An isoleucine sits in a loop near the start of Immunity protein 53, from Bacteroidota, offering a greasy handhold on a site otherwise rich in glutamates. Our binder is a 114-residue nanobody, numbered sequentially rather than by an antibody scheme.

The target, possibly one domain of the protein: MKKITVKEPITGETLVLLGQPEDYNGSQGWRIITPEKDSFVMIEQDGTWQVVDDEIHPEIVEAIGKALRTYARYNSLS

The starting nanobody: QVQLVESGGGLVQVGGSLRLSCVVSGSISSIPNVGWYRQAPGKRREMVADITYKDRTKYAGSVKGRFTISRDNAKKTSYLQMNNVKPEDTGVYYCRLSVIPKYWGQGTQVTVSS

This is the structural model for those sequences.
Amino acid sequence: MKKITVKEPITGETLVLLGQPEDYNGSQGWRIITPEKDSFVMIEQDGTWQVVDDEIHPEIVEAIGKALRTYARYNSLS
Amino acid sequence: QVQLVESGGGLVQVGGSLRLSCVVSGSISSIPNVGWYRQAPGKRREMVADITYKDRTKYAGSVKGRFTISRDNAKKTSYLQMNNVKPEDTGVYYCRLSVIPKYWGQGTQVTVSS
Repeated sequence: MKKITVKEPITGETLVLLGQPEDYNGSQGWRIITPEKDSFVMIEQDGTWQVVDDEIHPEIVEAIGKALRTYARYNSLS
Repeated sequence: QVQLVESGGGLVQVGGSLRLSCVVSGSISSIPNVGWYRQAPGKRREMVADITYKDRTKYAGSVKGRFTISRDNAKKTSYLQMNNVKPEDTGVYYCRLSVIPKYWGQGTQVTVSS
């Protein structure tokens, strides 16, 4: 489980989220866990991040996805 | 810190109209996607209407053609216009923002009487 720090671009709040790899229909997804203990699954398709089980503003999703993409690249080379 | 306050609920006759408001306050530059939900006693909270920051709208089948969601970005307010109301529209109405953390209002009661 990875700690993800993201500035929420709509409200300006700094978010400390937890990311956990999770299989989604045979593809690599990420379960994002909020400070309130809510969760949702993100997947990347065709270079675009999507949330599959919630309604989250696209700019927020992209901000989280950028953090996840940087993490995935960094760890895949190890 | 963001807060939502719903208002405009009350008693309305079958076939009548009512307009609900959701005022967003706090440090926010513009209104994000806003969803309106309702909960009748003993039932799950259900989606009623949704409006995106680009003004695209979505409605539950049970309210389509009768309810209209809108927003006023200058006032940081979303509106739910309820027309031709039916008894099944009775419940507590909540607004929600599509941000993190999830923000919900306290709710406003709508009671449809015959």

Every structure here is modeled, and every verdict on binding is a prediction from those models, not a measurement.

That isoleucine is the target's I10. At the start, the binder's V99 rests against it, while its neighbor I100 reaches the target's L15, F40, I56 and I60. All substitutions are in the binder.

The first candidate changes S to M at position 30 and V to L at position 99, and its predicted affinity rises. In CDR1, serine only grazes the target's I10, whereas methionine settles against I10 and H57. In CDR3, L99 keeps I10 but gives up T11 and I60. The binder's S29 also gains hydrogen bonds to I10's backbone. Better coverage of that loop may explain the gain, and both substitutions carry forward.

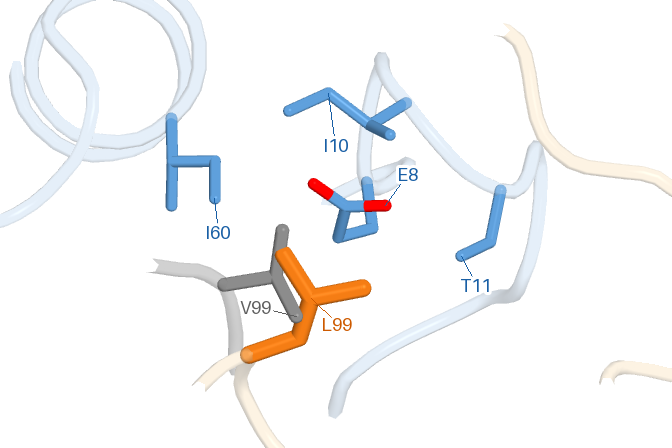
V to L at position 99 near the target's E8, I10, T11 and I60, with the old side chain gray, the new one orange and target residues blue. The close-ups each come from a single predicted structure, whose polar contacts are dashed; some don't hold up in repeat predictions, and the text doesn't count them.

Next come I to V at position 28 and T to L at position 52. The predicted outcome is a gain of affinity. The smaller V28 withdraws from the target's T11 and only brushes I10. In CDR2, L52 still leans on the target's E55 but loses threonine's hydrogen bond. These lost contacts don't explain the improvement. Both substitutions stay.

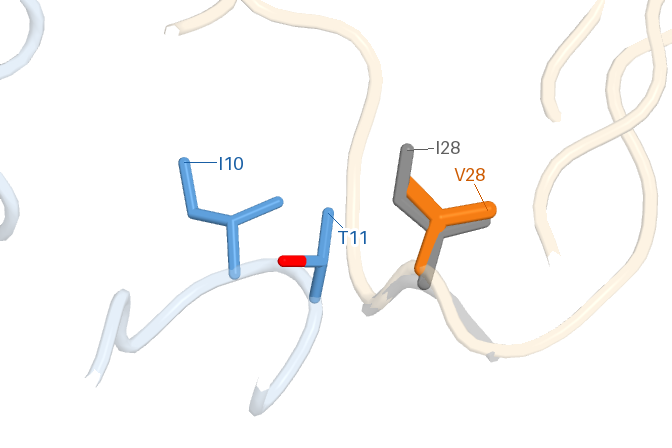
I to V at position 28, beside the target's I10 and T11.

Changing Y to F at position 103 is strongly destabilizing for modeled binding. The CDR3 tyrosine makes only slight contact with the target's T11 and E13, yet the variant has no reliable bound structure. Only a hydroxyl is removed, which suggests it matters more than those contacts imply.

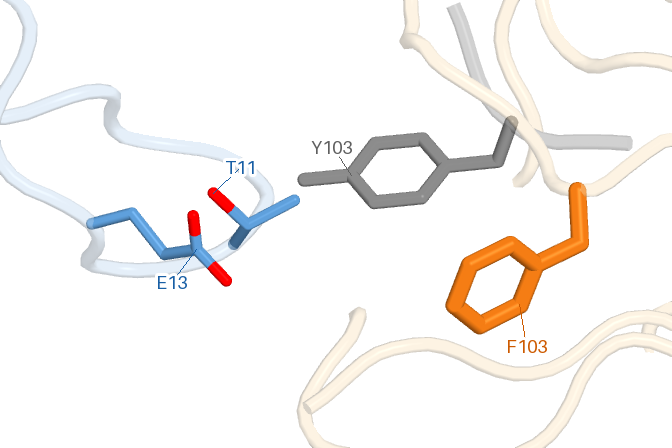
Y to F at position 103, overlaid on the earlier pose near the target's T11 and E13.

The binder with S to L at position 27 and L to P at position 99 is predicted to fall far short of the best design so far. S27 skims the target's I10 and T11, and L99 presses on I10, but the variant cannot be placed with confidence. Proline may distort CDR3, though either substitution could be responsible.

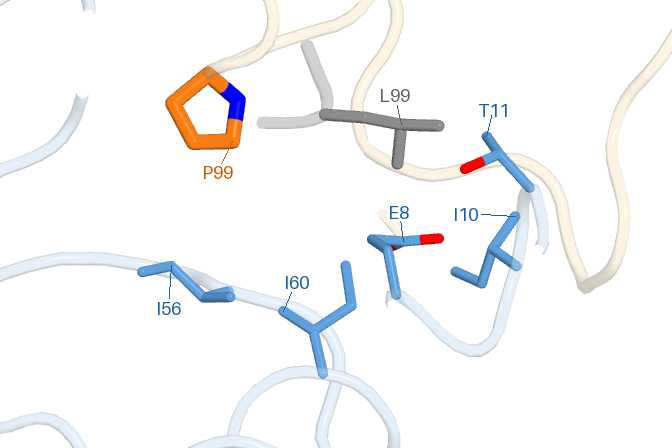
L to P at position 99, overlaid on the earlier pose near the target's I10, T11 and I60.

With S to V at position 27 and Y to R at position 103, predicted affinity drops sharply. V27 lies closer against the target's I10, and R103 forms a salt bridge with E13. However, the binder's S29 loses its backbone-to-backbone bond with I10, and M30 slips off that residue. The new contacts may not repay the disturbed grip.

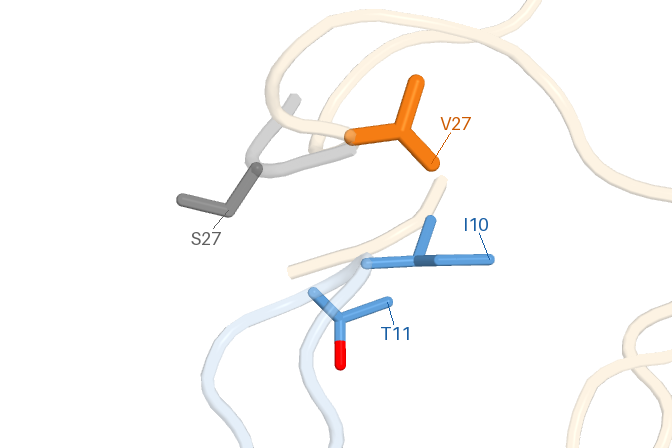
S to V at position 27, beside the target's I10 and T11.

For S to R at position 27 and N to R at position 33, the prediction is little change in affinity. R27 meets the target's T11 and hydrogen-bonds to its backbone. Position 33 trades a hydrogen bond to the target's E55 backbone for a salt bridge with D54. The exchanges seem to balance, and neither is kept.

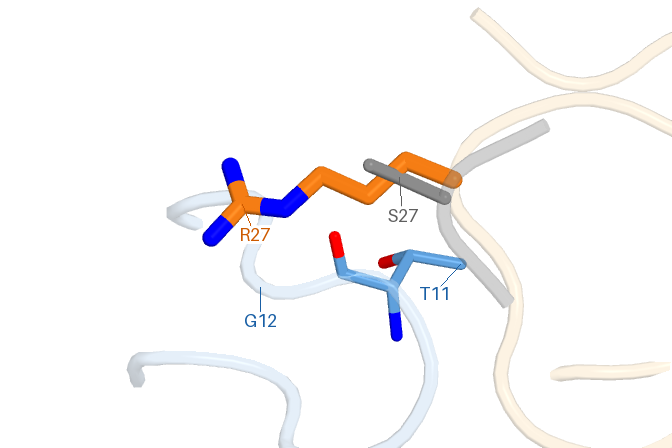
S to R at position 27, beside the target's T11 and G12.

Changing M to N at position 30 and Y to W at position 53 greatly weakens modeled binding. The shorter, polar N30 hardly reaches the target's I10 and H57. Tyrosine spans the target's E55 through P58, but tryptophan keeps only H57 and P58. The binder's K102 also loses its salt bridge to D38. Thinner contact in several places plausibly adds up.

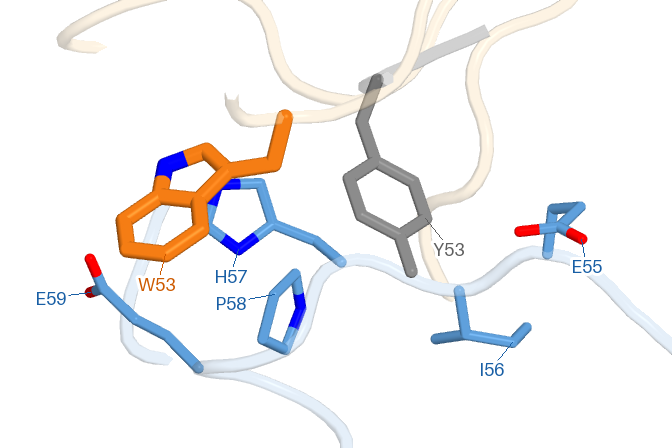
Y to W at position 53, along the target's E55 through E59.

The binder with P to L at position 101 is predicted to outbind the best design so far. Proline contacts only the target's E36, while leucine adds L15 and P35. The binder's L99 regains I60, and I100 picks up E8 and L17 while leaving F40. A longer nonpolar side chain and a freer backbone probably seat CDR3 better. L101 carries forward.

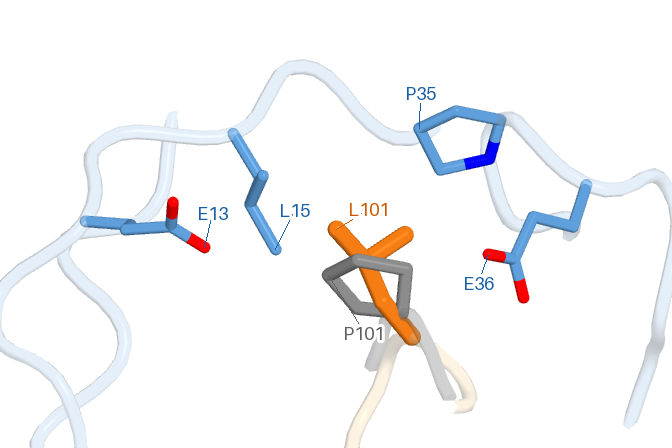
P to L at position 101, among the target's E13, L15, P35 and E36.

Should the binder carry Y to D at position 53 and L to D at position 99, its predicted affinity plunges. Y53 covers the target's E55 through P58, and L99 touches I10 and I60. With aspartates there, no dependable complex emerges. Negative charges likely suit neither the isoleucines nor the acidic surroundings.

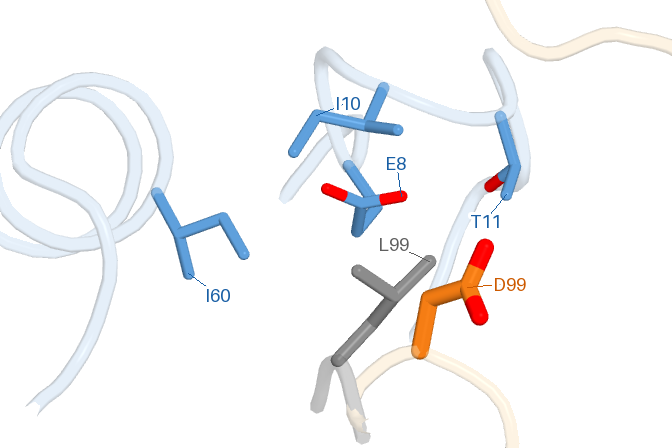
L to D at position 99, overlaid on the earlier pose near the target's E8, I10, T11 and I60.

Next are S to N at position 27 and V to W at position 28, with a large predicted loss of affinity. N27 still grazes the target's I10, but W28 finds no lasting contact. The binder's S29 loses both hydrogen bonds to I10, and M30 shifts from I10 toward P9 and E59. The bulky ring may be displacing CDR1.

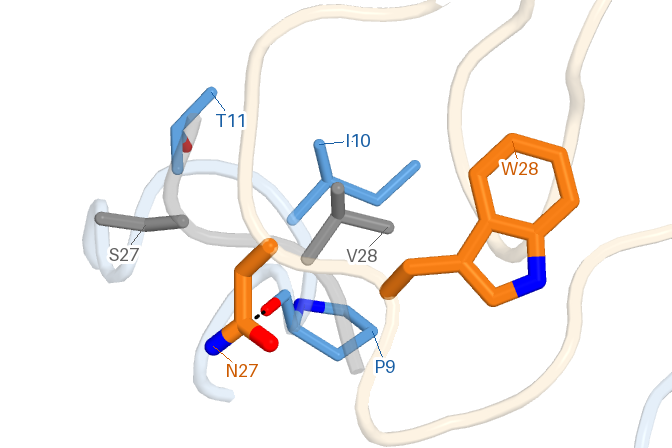
S to N at position 27 and V to W at position 28, near the target's P9, I10 and T11.

Changing L to Y at position 52 and R to L at position 56 is about neutral for modeled binding. Tyrosine rests on the target's E55 as leucine does, while the binder's R56 salt bridge to E55 disappears. That bridge may be worth little, or tyrosine may compensate. Neither substitution stays.

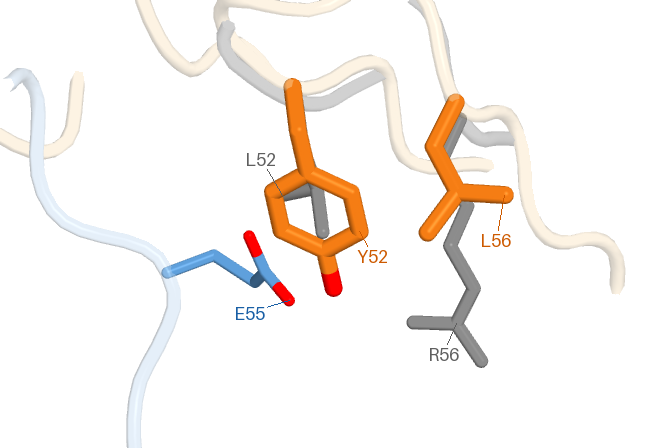
L to Y at position 52 and R to L at position 56, beside the target's E55.

The binder with L to R at position 101 is predicted to underperform the best design so far. Arginine forms salt bridges with the target's E13 and E36 and keeps L15, but loses P35. Exposed charge pairs compete with water, so they may be worth less than leucine's nonpolar fit.

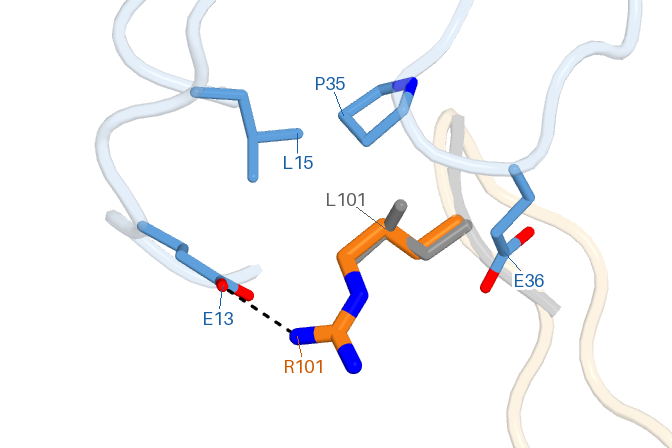
L to R at position 101, among the target's E13, L15, P35 and E36.

Combine V to I at position 28 with L to R at position 101, and predicted affinity falls steeply. R101 makes the same contacts as before, while I28 adds firmer contact with the target's I10 and T11. Since arginine alone costs less, isoleucine appears to hurt despite touching more.

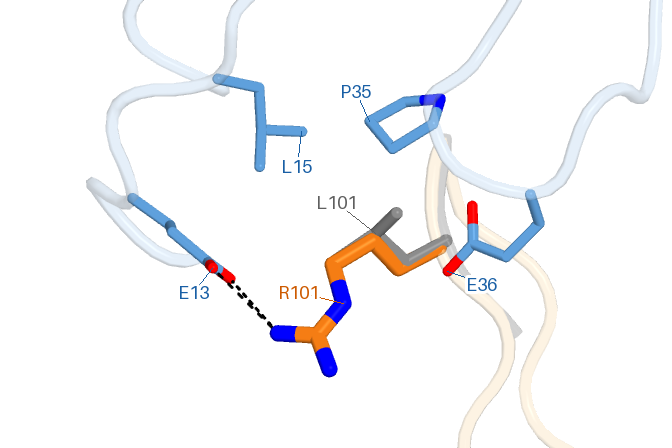
L to R at position 101 in this paired candidate, with the target's E13, L15, P35 and E36.

For Y to V at position 53 and I to Y at position 100, the forecast is a large loss of affinity. Y53 covers the target's E55 through P58, and I100 nestles among E8, L15, L17, T34, I60 and I64. The variant yields no trustworthy structure. Tyrosine may overfill that pocket, valine may cover too little, or both.

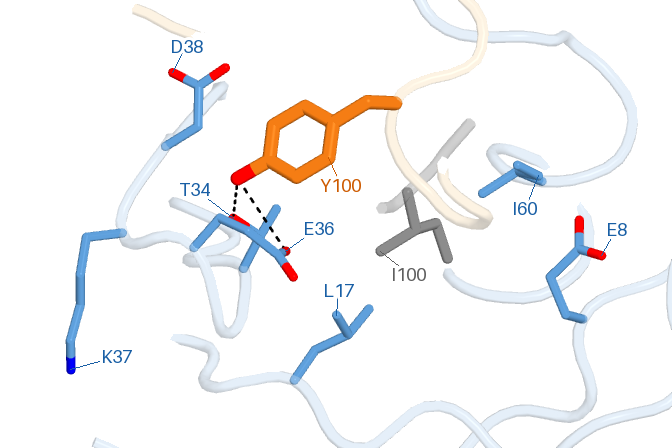
I to Y at position 100, overlaid on the earlier pose near the target's E8, L17, T34 and I60.

Changing S to T at position 27 and R to E at position 56 leaves modeled binding about level. Threonine brushes the target's I10 and T11 as serine does. The binder's E56 makes no stable contact, again suggesting that the salt bridge to the target's E55 is dispensable. Neither substitution is kept.

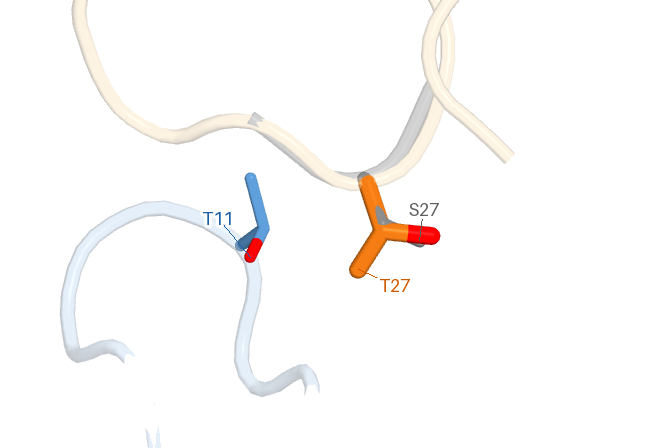
S to T at position 27, beside the target's T11.

The binder with V to L at position 28 and Y to M at position 103 is predicted to bind far more weakly than the best design so far. L28 presses on the target's I10 and T11. Y103 by now hydrogen-bonds to the target's E13, a contact methionine loses. The binder's P32 also leaves H57, and Y53 leaves E55 and I56. Either substitution could contribute.

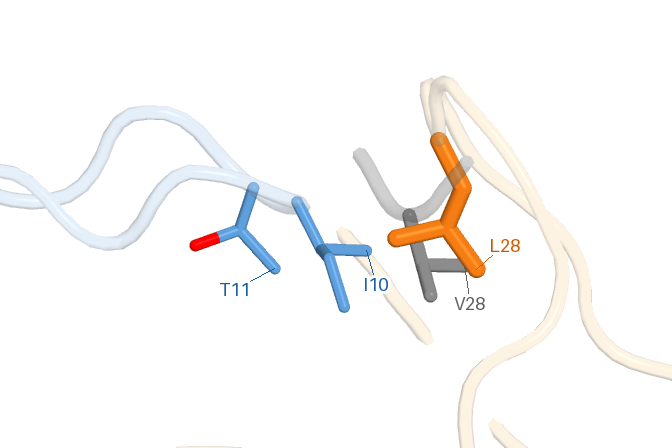
V to L at position 28, beside the target's I10 and T11.

The best design overall therefore carries V28, M30, L52, L99 and L101, and is predicted to bind far better than the start.

Its sequence: QVQLVESGGGLVQVGGSLRLSCVVSGSVSMIPNVGWYRQAPGKRREMVADILYKDRTKYAGSVKGRFTISRDNAKKTSYLQMNNVKPEDTGVYYCRLSLILKYWGQGTQVTVSS

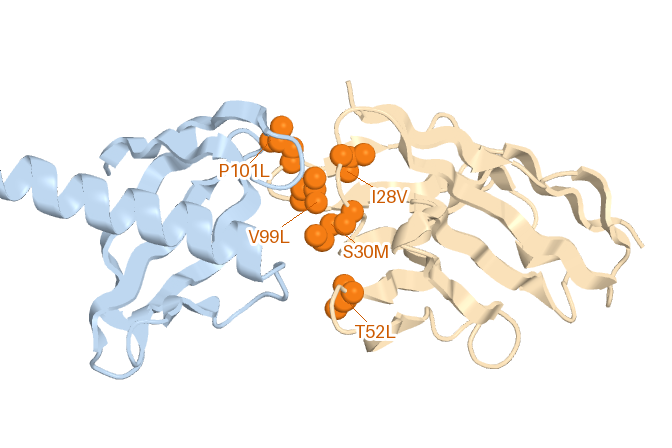
The final complex, with the target pale blue, the binder pale orange and the side chains changed from the start as orange spheres.

The predictions favor a binder that surrounds the target's I10 with nonpolar side chains, here M30, P32 and L99, while S29 bonds to its backbone. They favor aliphatic residues at binder positions 100 and 101, filling the pocket by the target's L15, L17, I60 and I64 and reaching P35. Tyrosine is preferred at 53, along the target's E55 through P58, and at 103, near E13, with K102 pairing with the target's D38.

Position 28 does best with a small valine, while 27, 52 and 56 allow some variation. The models argue against bulk at 28, losing the hydroxyl at 103, and putting acids or proline into the nonpolar contacts, though much of that evidence comes from paired substitutions. Despite the target's many acidic residues, no candidate that introduces an arginine improves predicted binding.